Researcher: How does a binder grip a surface crowded with lysines and arginines, but also offering exposed backbone and small nonpolar patches? That is the problem at this site on a Sphingomonas nuclease, and the binder is a nanobody.

Target sequence: MKACAAIVAGLLASPVLAQDAAPKKLDPLAVQVVHNFGKCVAKRTPSAVEKVLGLDIRTAAYNEALRRVTTGHGYCLTSGALRAGGVLLAGALAEGALMADEGRGLAGKLAWHEGAAPIAARGELEAMGMCIVRKAPEATVALLKTEPTTEQETEALRSVTPFLGECTAKGTQVRINRPGLRAQIALAAYRITHTPASGS

Starting nanobody: QVQLQESGGGLVQAGGSLRLSCAASGSTFNILEMGWYRQAPGKEREFVAAITRGGSTRYADSVKGRFTISRDNAKNTVYLQMNSLKPEDTAVYYCAVLIEDDYITQYWGQGTQVTVSS

A model of the two together, with the target as the first chain:
Amino acid sequence: MKACAAIVAGLLASPVLAQDAAPKKLDPLAVQVVHNFGKCVAKRTPSAVEKVLGLDIRTAAYNEALRRVTTGHGYCLTSGALRAGGVLLAGALAEGALMADEGRGLAGKLAWHEGAAPIAARGELEAMGMCIVRKAPEATVALLKTEPTTEQETEALRSVTPFLGECTAKGTQVRINRPGLRAQIALAAYRITHTPASGS
Amino acid sequence: QVQLQESGGGLVQAGGSLRLSCAASGSTFNILEMGWYRQAPGKEREFVAAITRGGSTRYADSVKGRFTISRDNAKNTVYLQMNSLKPEDTAVYYCAVLIEDDYITQYWGQGTQVTVSS
Repeated sequence: MKACAAIVAGLLASPVLAQDAAPKKLDPLAVQVVHNFGKCVAKRTPSAVEKVLGLDIRTAAYNEALRRVTTGHGYCLTSGALRAGGVLLAGALAEGALMADEGRGLAGKLAWHEGAAPIAARGELEAMGMCIVRKAPEATVALLKTEPTTEQETEALRSVTPFLGECTAKGTQVRINRPGLRAQIALAAYRITHTPASGS
Repeated sequence: QVQLQESGGGLVQAGGSLRLSCAASGSTFNILEMGWYRQAPGKEREFVAAITRGGSTRYADSVKGRFTISRDNAKNTVYLQMNSLKPEDTAVYYCAVLIEDDYITQYWGQGTQVTVSS
């Protein structure tokens, strides 16, 4: 029953990647629970992560597969019910997959090199995330090694934020909470490492 | 919403100095980090420097030792002292808010032109 008004489109302001009112303040415990859930699923059932993250995020099949991960892995909840939104959950699954071997060699796989096949972004947030990961592979890995909601995470995010400004379209304003940015970076890193190169 | 006003750009000879400033107004949140980016013609926008409310600074390698960022928290104003300027520093310089409370942001000013002649 919340008729948050569909804001009448396309009028006056520069485009904004996240223009709704700030989301409800995220409980640090909820962020920790979804992070640990993603690690647990990736460790115990890596094929489930590959199946859901291999789907196009724009499709109903993706949303259904993501829901099935949450209902099929209750043993991965550390406390309470999982109440994270889809992006945070998907990001946690991606992060769990990327860090399964503690991120060994990951920065090298993320680094831009001449001749790398381009990956078509499926939206502006994914384009931003892939740009960040390519420009800052070491900072990306350092971020993913931190525990969420800690001072170490905050410091690692500050090493990433210079690249966020380099990776947004001219005239675009960005506003994203810290768990959301981490999720976007993890999903982008996953896309980069799990998209077949031309000829492979 | 947040309004950023840059000033201090202009034309200067190589080896010279300029001081940029940028005042932020209209924010209802604590501005925890502000900084500068630049974009030269035909090039991508690049990070220059940032400073936190507590005074912690970061610089791009290309400007370390030549540029100094500082901040007046009471005025929500950030300054960029640019010394030993090179023709390669020629760009439009943009002020930005990078962190507001729990949000990572990119609010931009209109930019100020810096031109360094040889």

Modeller: The structures and outcomes here are all computed, with binding judged from predicted complexes and never measured. Numbering runs sequentially along each chain, without an antibody scheme. Initially, the nanobody's framework lies against the target helix around Pro162, CDR2 faces target Arg158, and CDR3 follows the target's 173–178 stretch. Each trial mutates the nanobody and is compared with the baseline, the best design so far.

Researcher: How would Asp102Glu, in CDR3, change the interaction with the target?

Modeller: It is predicted to weaken it. Asp102 only grazes target Lys25, Asn177 and Arg178, and with glutamate there is no reliable pose. The charge is unchanged, so the extra length may be responsible. Asp102 stays.

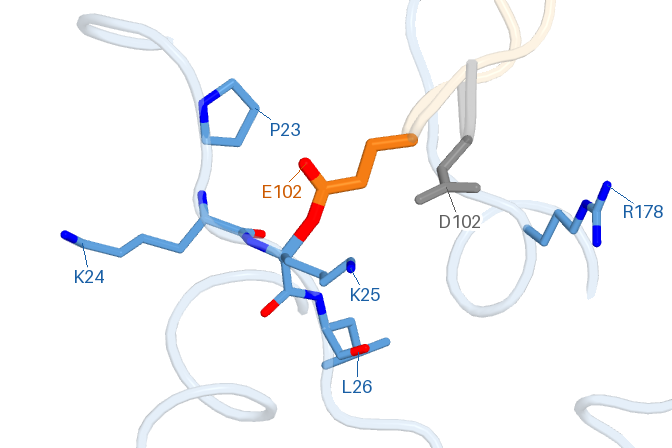
Asp102Glu near target Lys24, Lys25 and Arg178, with the old side chain gray, the new one orange and target residues blue. In every panel, a dashed line is a polar contact in that particular model; the text goes by what most predictions agree on, which may be fewer bonds.

Researcher: Is Leu98Asn, also in CDR3, an improvement on the baseline?

Modeller: No, it is a large predicted step backward, with no dependable pose. Leu98 merely brushes target Thr161, which hardly explains that. Perhaps its nonpolar side chain supports the loop in a way a polar amide cannot. Leucine stays.

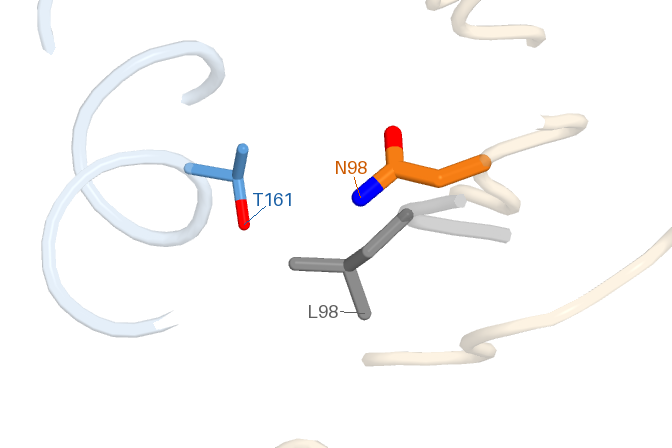
Leu98Asn beside target Thr161.

Researcher: Claim: the CDR2 variant Arg58Leu and the baseline bind about equally. True or false?

Modeller: False; the variant is predicted to bind better. Binder Arg58 hydrogen-bonds to target Thr161 and the backbone of target Arg158, but puts two positive charges close together. Leucine keeps only the packing against target Pro162, and binder Asp101 loses a backbone hydrogen bond to target Arg178. Relief of repulsion plausibly outweighs the lost bonds. Leu58 joins the baseline.

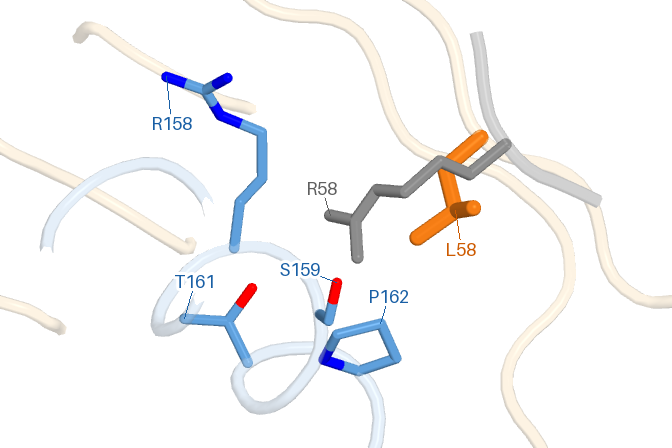
Arg58Leu near target Arg158, Thr161 and Pro162.

Researcher: Does Phe29Ser+Thr52Asn+Ile104Leu, spanning all three CDRs, disrupt association?

Modeller: No, predicted association is essentially unaffected. Neither residue at 29 holds a steady contact, and both at 52 rest against target Arg158. Leu104 preserves the backbone hydrogen bond with target Ile176 but loses isoleucine's packing on target Thr161, Arg178 and Leu181. Meanwhile binder Tyr37 and Phe47 gain packing on target Glu166, so gains and losses may cancel. The baseline stands.

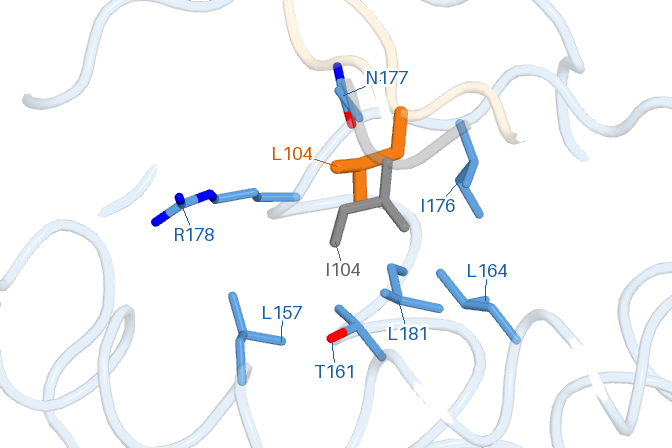
Ile104Leu among target Thr161, Ile176, Arg178 and Leu181.

Researcher: Predict the consequence of Glu100Arg+Asp102Leu+Ile104Phe for target engagement.

Modeller: Probably much weaker engagement, with no credible modelled pose. In the baseline, Glu100 and Asp102 form salt bridges with target Arg175 and Arg178 respectively, and Ile104 nestles against target Leu181. Removing both acids, adding a positive charge and inserting a bulky ring could each hurt, but their effects are inseparable here. None is kept.

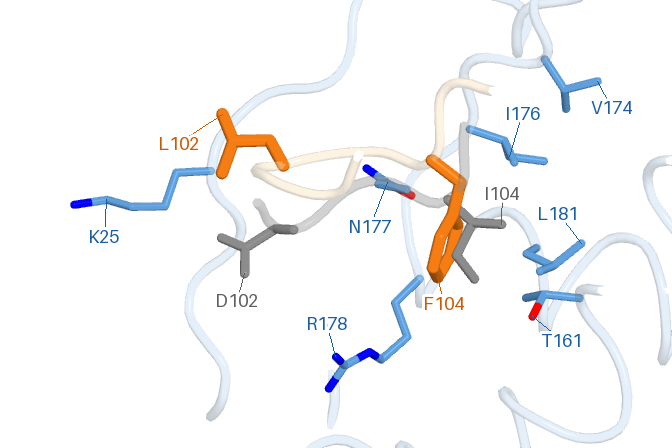
Ile104Phe and Asp102Leu near target Lys25, Arg178 and Leu181.

Researcher: How would Thr52Asn+Glu100Asp+Ile104Leu change the interaction?

Modeller: It is predicted to strengthen it. Asn52 still lies against target Arg158, the shorter Asp100 retains the bridge to target Arg175, and Leu104 now keeps isoleucine's contacts. Binder Glu33 gains packing on target Arg158, as Tyr37 and Phe47 do on target Glu166. The difference from the earlier triple with Asn52 and Leu104 could come from Asp100 or from retaining Phe29. All three mutations carry forward.

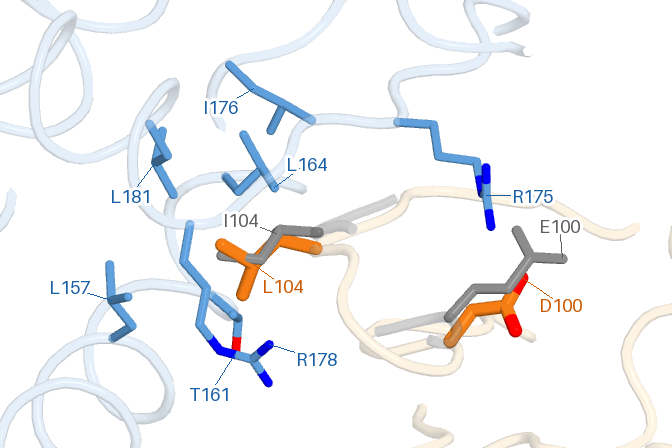
Ile104Leu and Glu100Asp near target Arg175, Ile176, Arg178 and Leu181.

Researcher: Is Ile99Gln+Tyr103Ala, within CDR3, an improvement?

Modeller: No, the two are roughly equal in the prediction. Gln99 trades packing on target Thr161 for a hydrogen bond to target Arg178. Ala103 still touches target Pro23 and Arg175, but loses tyrosine's hydrogen bond to the Pro23 backbone and its packing on target Ile176 and Asn177. One mutation may offset the other. Neither is adopted.

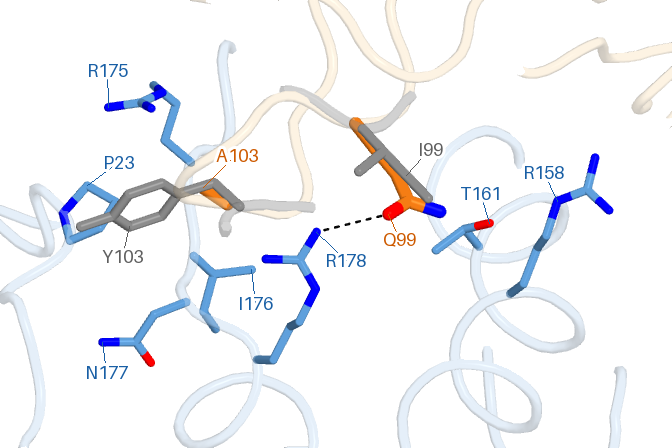
Tyr103Ala and Ile99Gln near target Pro23, Thr161, Arg175 and Arg178.

Researcher: Claim: Thr57Pro, in CDR2, leaves binding about the same. True or false?

Modeller: False; predicted binding improves. The contacts don't explain it: both residues only skim target Arg158, and binder Ile99 loses its packing on target Thr161. Proline restricts the backbone and might steady CDR2 in a useful shape. Pro57 enters the baseline.

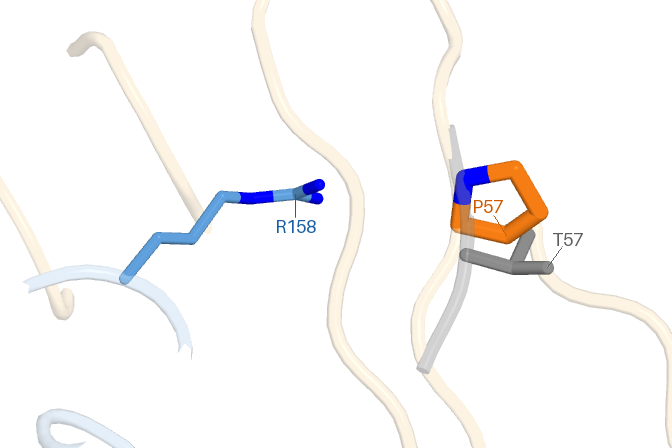
Thr57Pro beside target Arg158.

Researcher: Does Asp102Gly+Thr105Gln disrupt association?

Modeller: No, association is predicted to be promoted. Gly102 gives up the salt bridge to target Arg178, while position 105 stays in slight contact near target Val174. Around them, CDR3 changes partners. Asp100 switches from target Arg175 to Arg178, Asp101 bridges to target Lys24, and Tyr103 hydrogen-bonds to the backbone of target Ala22, although Leu104 and Gln106 lose some packing. Glycine's flexibility may allow this, but Gln105 could contribute. Both are kept.

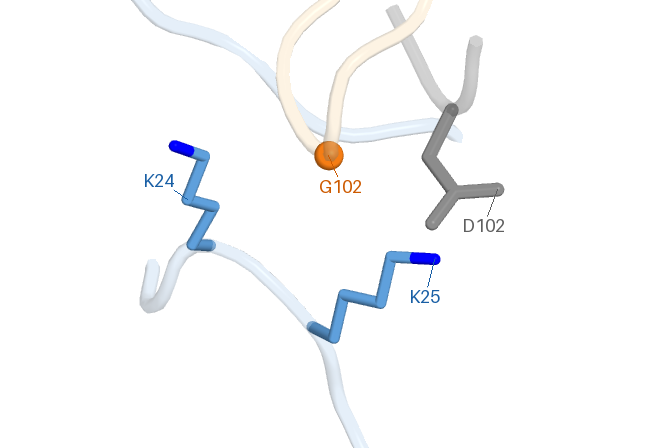
Asp102Gly near target Lys24 and Lys25, with the old binder laid onto the new pose.

Researcher: Predict the consequence of Asn52Asp+Asp100Glu.

Modeller: Probably no change in engagement. Asp52 adds a salt bridge to target Arg158, and Glu100 keeps the one to target Arg178 while also packing against it. Binder Tyr103, however, slips off target Pro23. The added contacts bring no net predicted gain, so the baseline holds.

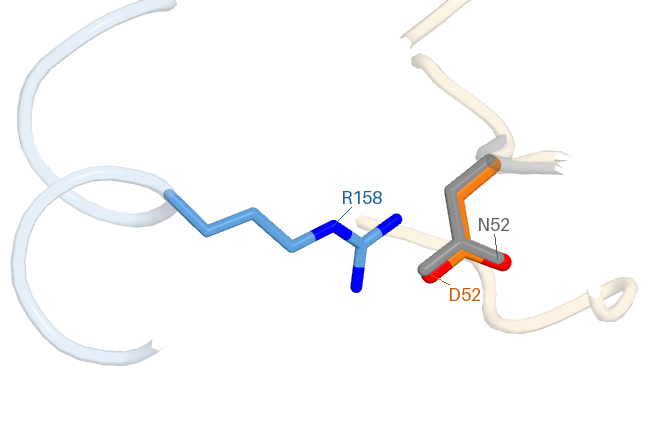
Asn52Asp beside target Arg158.

Researcher: How would Asn52Asp+Ser56Ala+Tyr107Asp change the interaction?

Modeller: It is predicted to weaken it greatly, leaving no trustworthy pose. Ser56, in CDR2, hydrogen-bonds to target Arg158 through both backbone and hydroxyl, and alanine lacks the hydroxyl. Tyr107 has only glancing contact with target Gln173, though it might support CDR3. Since Asp52 is tolerated in the previous trial, suspicion falls on the other two mutations. All are dropped.

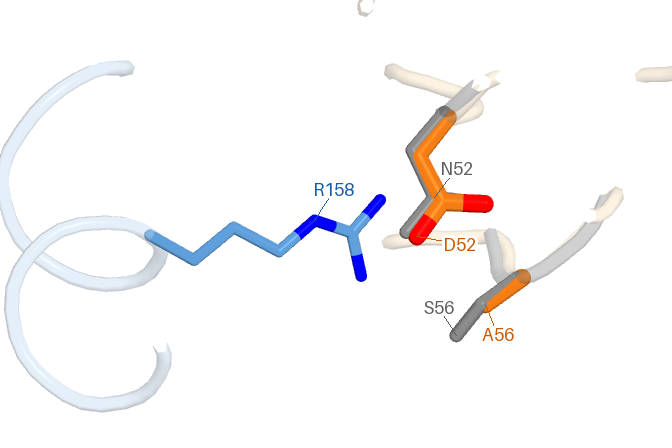
Asn52Asp and Ser56Ala near target Arg158, with the variant laid onto the earlier design's pose.

Researcher: Is Leu104Gly an improvement on the baseline?

Modeller: No, it is a major predicted step backward, and no convincing pose emerges. Leu104 packs against target Arg178 and pairs its backbone with target Ile176. Glycine could make that hydrogen bond in principle, so the side chain probably both fills space and holds the backbone in position. Leu104 remains.

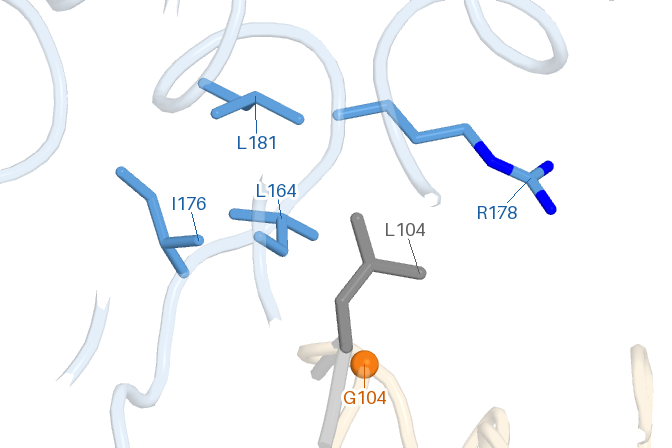
Leu104Gly among target Leu164, Ile176, Arg178 and Leu181.

Researcher: Claim: Leu98Ile+Gly102Ile binds about as well as the baseline. True or false?

Modeller: False; it is predicted to bind far worse. Ile98 draws back from target Thr161, where leucine now packs. Ile102 presses against target Lys24, while binder Asp101 loses its bridge to that lysine and Tyr103 loses its hold on target Ala22 and Lys24. Bulk at 102 may displace those neighbours, though branching at 98 could also matter. Neither is retained.

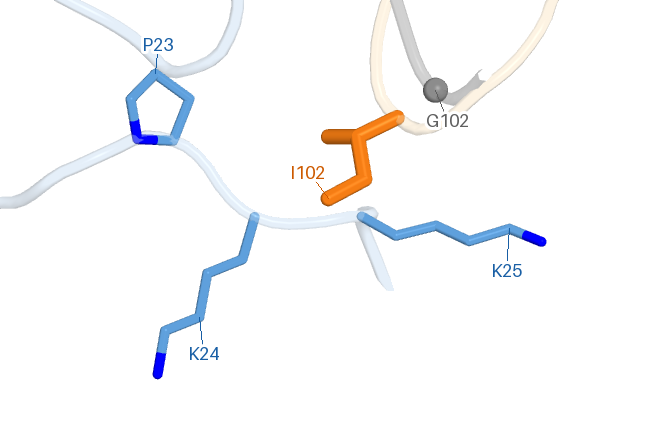
Gly102Ile near target Pro23, Lys24 and Lys25.

Researcher: Does Asn52Asp alone disrupt association?

Modeller: No, association is unaffected in the model. Aspartate keeps the packing on target Arg158 and again adds a salt bridge. That arginine already pairs with binder Glu33, so another acid may barely repay the cost of shedding its water. Asn52 stays.

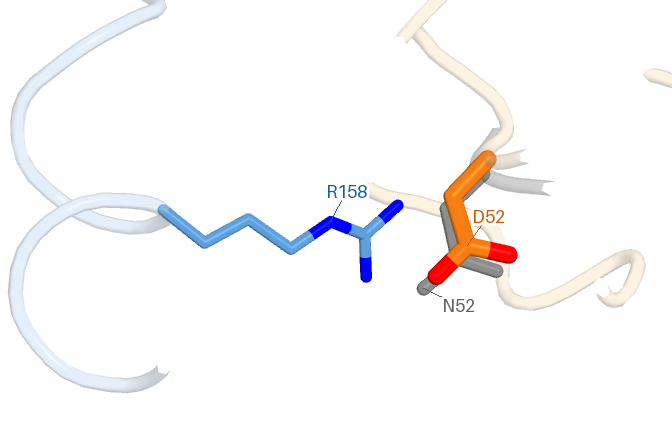
Asn52Asp next to target Arg158.

Researcher: Predict the consequence of Glu33Tyr, in CDR1.

Modeller: Probably much weaker engagement. Tyrosine packs on target Thr161 and Pro162 and hydrogen-bonds to the Thr161 backbone, but forfeits glutamate's salt bridge to target Arg158. Binder Ser56 also loses its bonds to that arginine, and framework Glu44 its bridge to target Lys135. Glu33 appears to anchor a wider polar network, and it is retained.

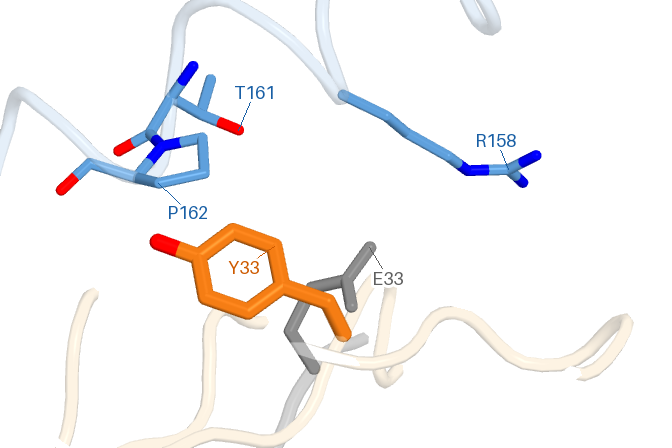
Glu33Tyr near target Arg158, Thr161 and Pro162.

Researcher: How would Leu58Ala+Tyr103Leu change the interaction?

Modeller: It is predicted to weaken it sharply. Leu58 now leans on target Arg158, whereas alanine has no stable contact, and binder Ser56 loses its side-chain bond to that arginine. Leu103 touches target Lys24, Ile176 and Asn177, but gives up Ala22, Pro23 and Arg175. Either mutation could be responsible, and the earlier tolerance of Ala103 cautions against blaming tyrosine's loss alone. The baseline stands.

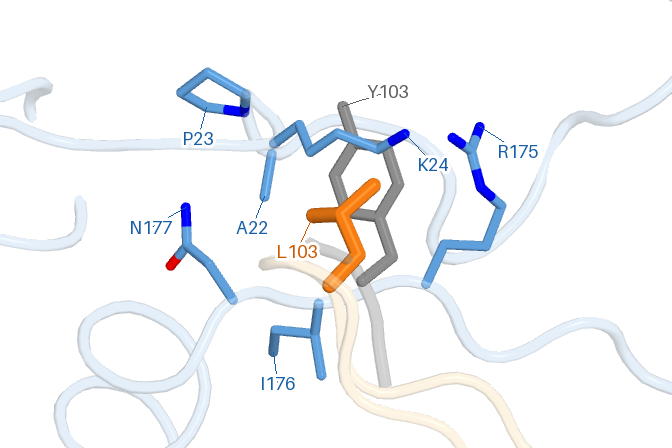
Tyr103Leu near target Ala22, Pro23, Lys24 and Arg175.

Researcher: Is Asp101Leu+Gly102Asn+Tyr103Met an improvement?

Modeller: No, it is a long step backward in the prediction. Leu101 cannot replace the salt bridge to target Lys24, and Asn102 makes only faint contact. Met103 keeps much of tyrosine's packing but loses target Lys24 and the hydrogen bond to Ala22. Together they seem to loosen the grip on that target loop, and none is kept.

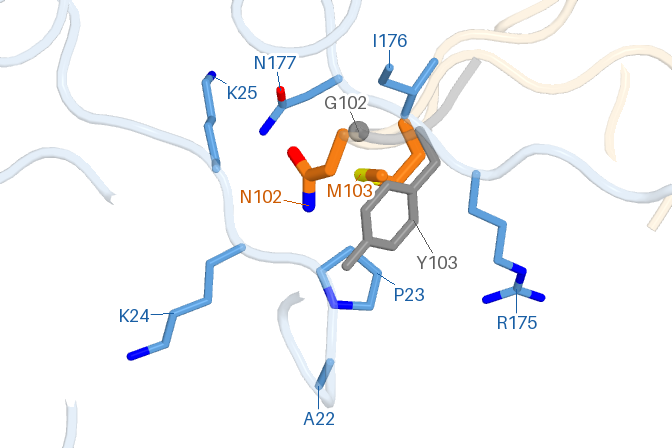
Tyr103Met and Gly102Asn near target Ala22, Pro23, Lys24 and Lys25.

Researcher: Which design is best overall, and what does this target want?

Modeller: The best carries Thr52Asn+Thr57Pro+Arg58Leu+Glu100Asp+Asp102Gly+Ile104Leu+Thr105Gln. It is predicted to bind far better than the start, with a confidently modelled interface.

Final nanobody: QVQLQESGGGLVQAGGSLRLSCAASGSTFNILEMGWYRQAPGKEREFVAAINRGGSPLYADSVKGRFTISRDNAKNTVYLQMNSLKPEDTAVYYCAVLIDDGYLQQYWGQGTQVTVSS

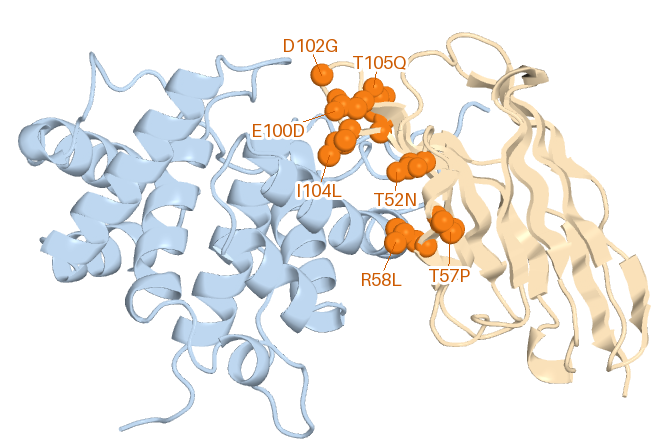
The whole final complex, with the target pale blue, the binder pale orange and side chains that differ from the start as orange spheres.

The predictions favor well-placed acids on the binder: Glu33 facing target Arg158, Asp or Glu at 100 facing Arg178, and Asp101 facing Lys24. Around target Arg158 they also favor leucine at 58, proline at 57 and probably Ser56's hydroxyl, while another acid at 52 adds nothing apparent.

In CDR3 they favor leucine at 98 and a medium aliphatic side chain at 104, whose backbone pairs with target Ile176. Gly102 and Tyr103 suit the target's 22–25 loop, though that evidence comes from combined mutations. Framework Tyr37, Glu44, Arg45, Phe47 and Trp108 supply further contacts, but their preferences are untested.

The predictions argue against positive charge beside the target's arginines, long or bulky residues at 102, asparagine at 98, glycine at 104, and trading Glu33's salt bridge for aromatic packing.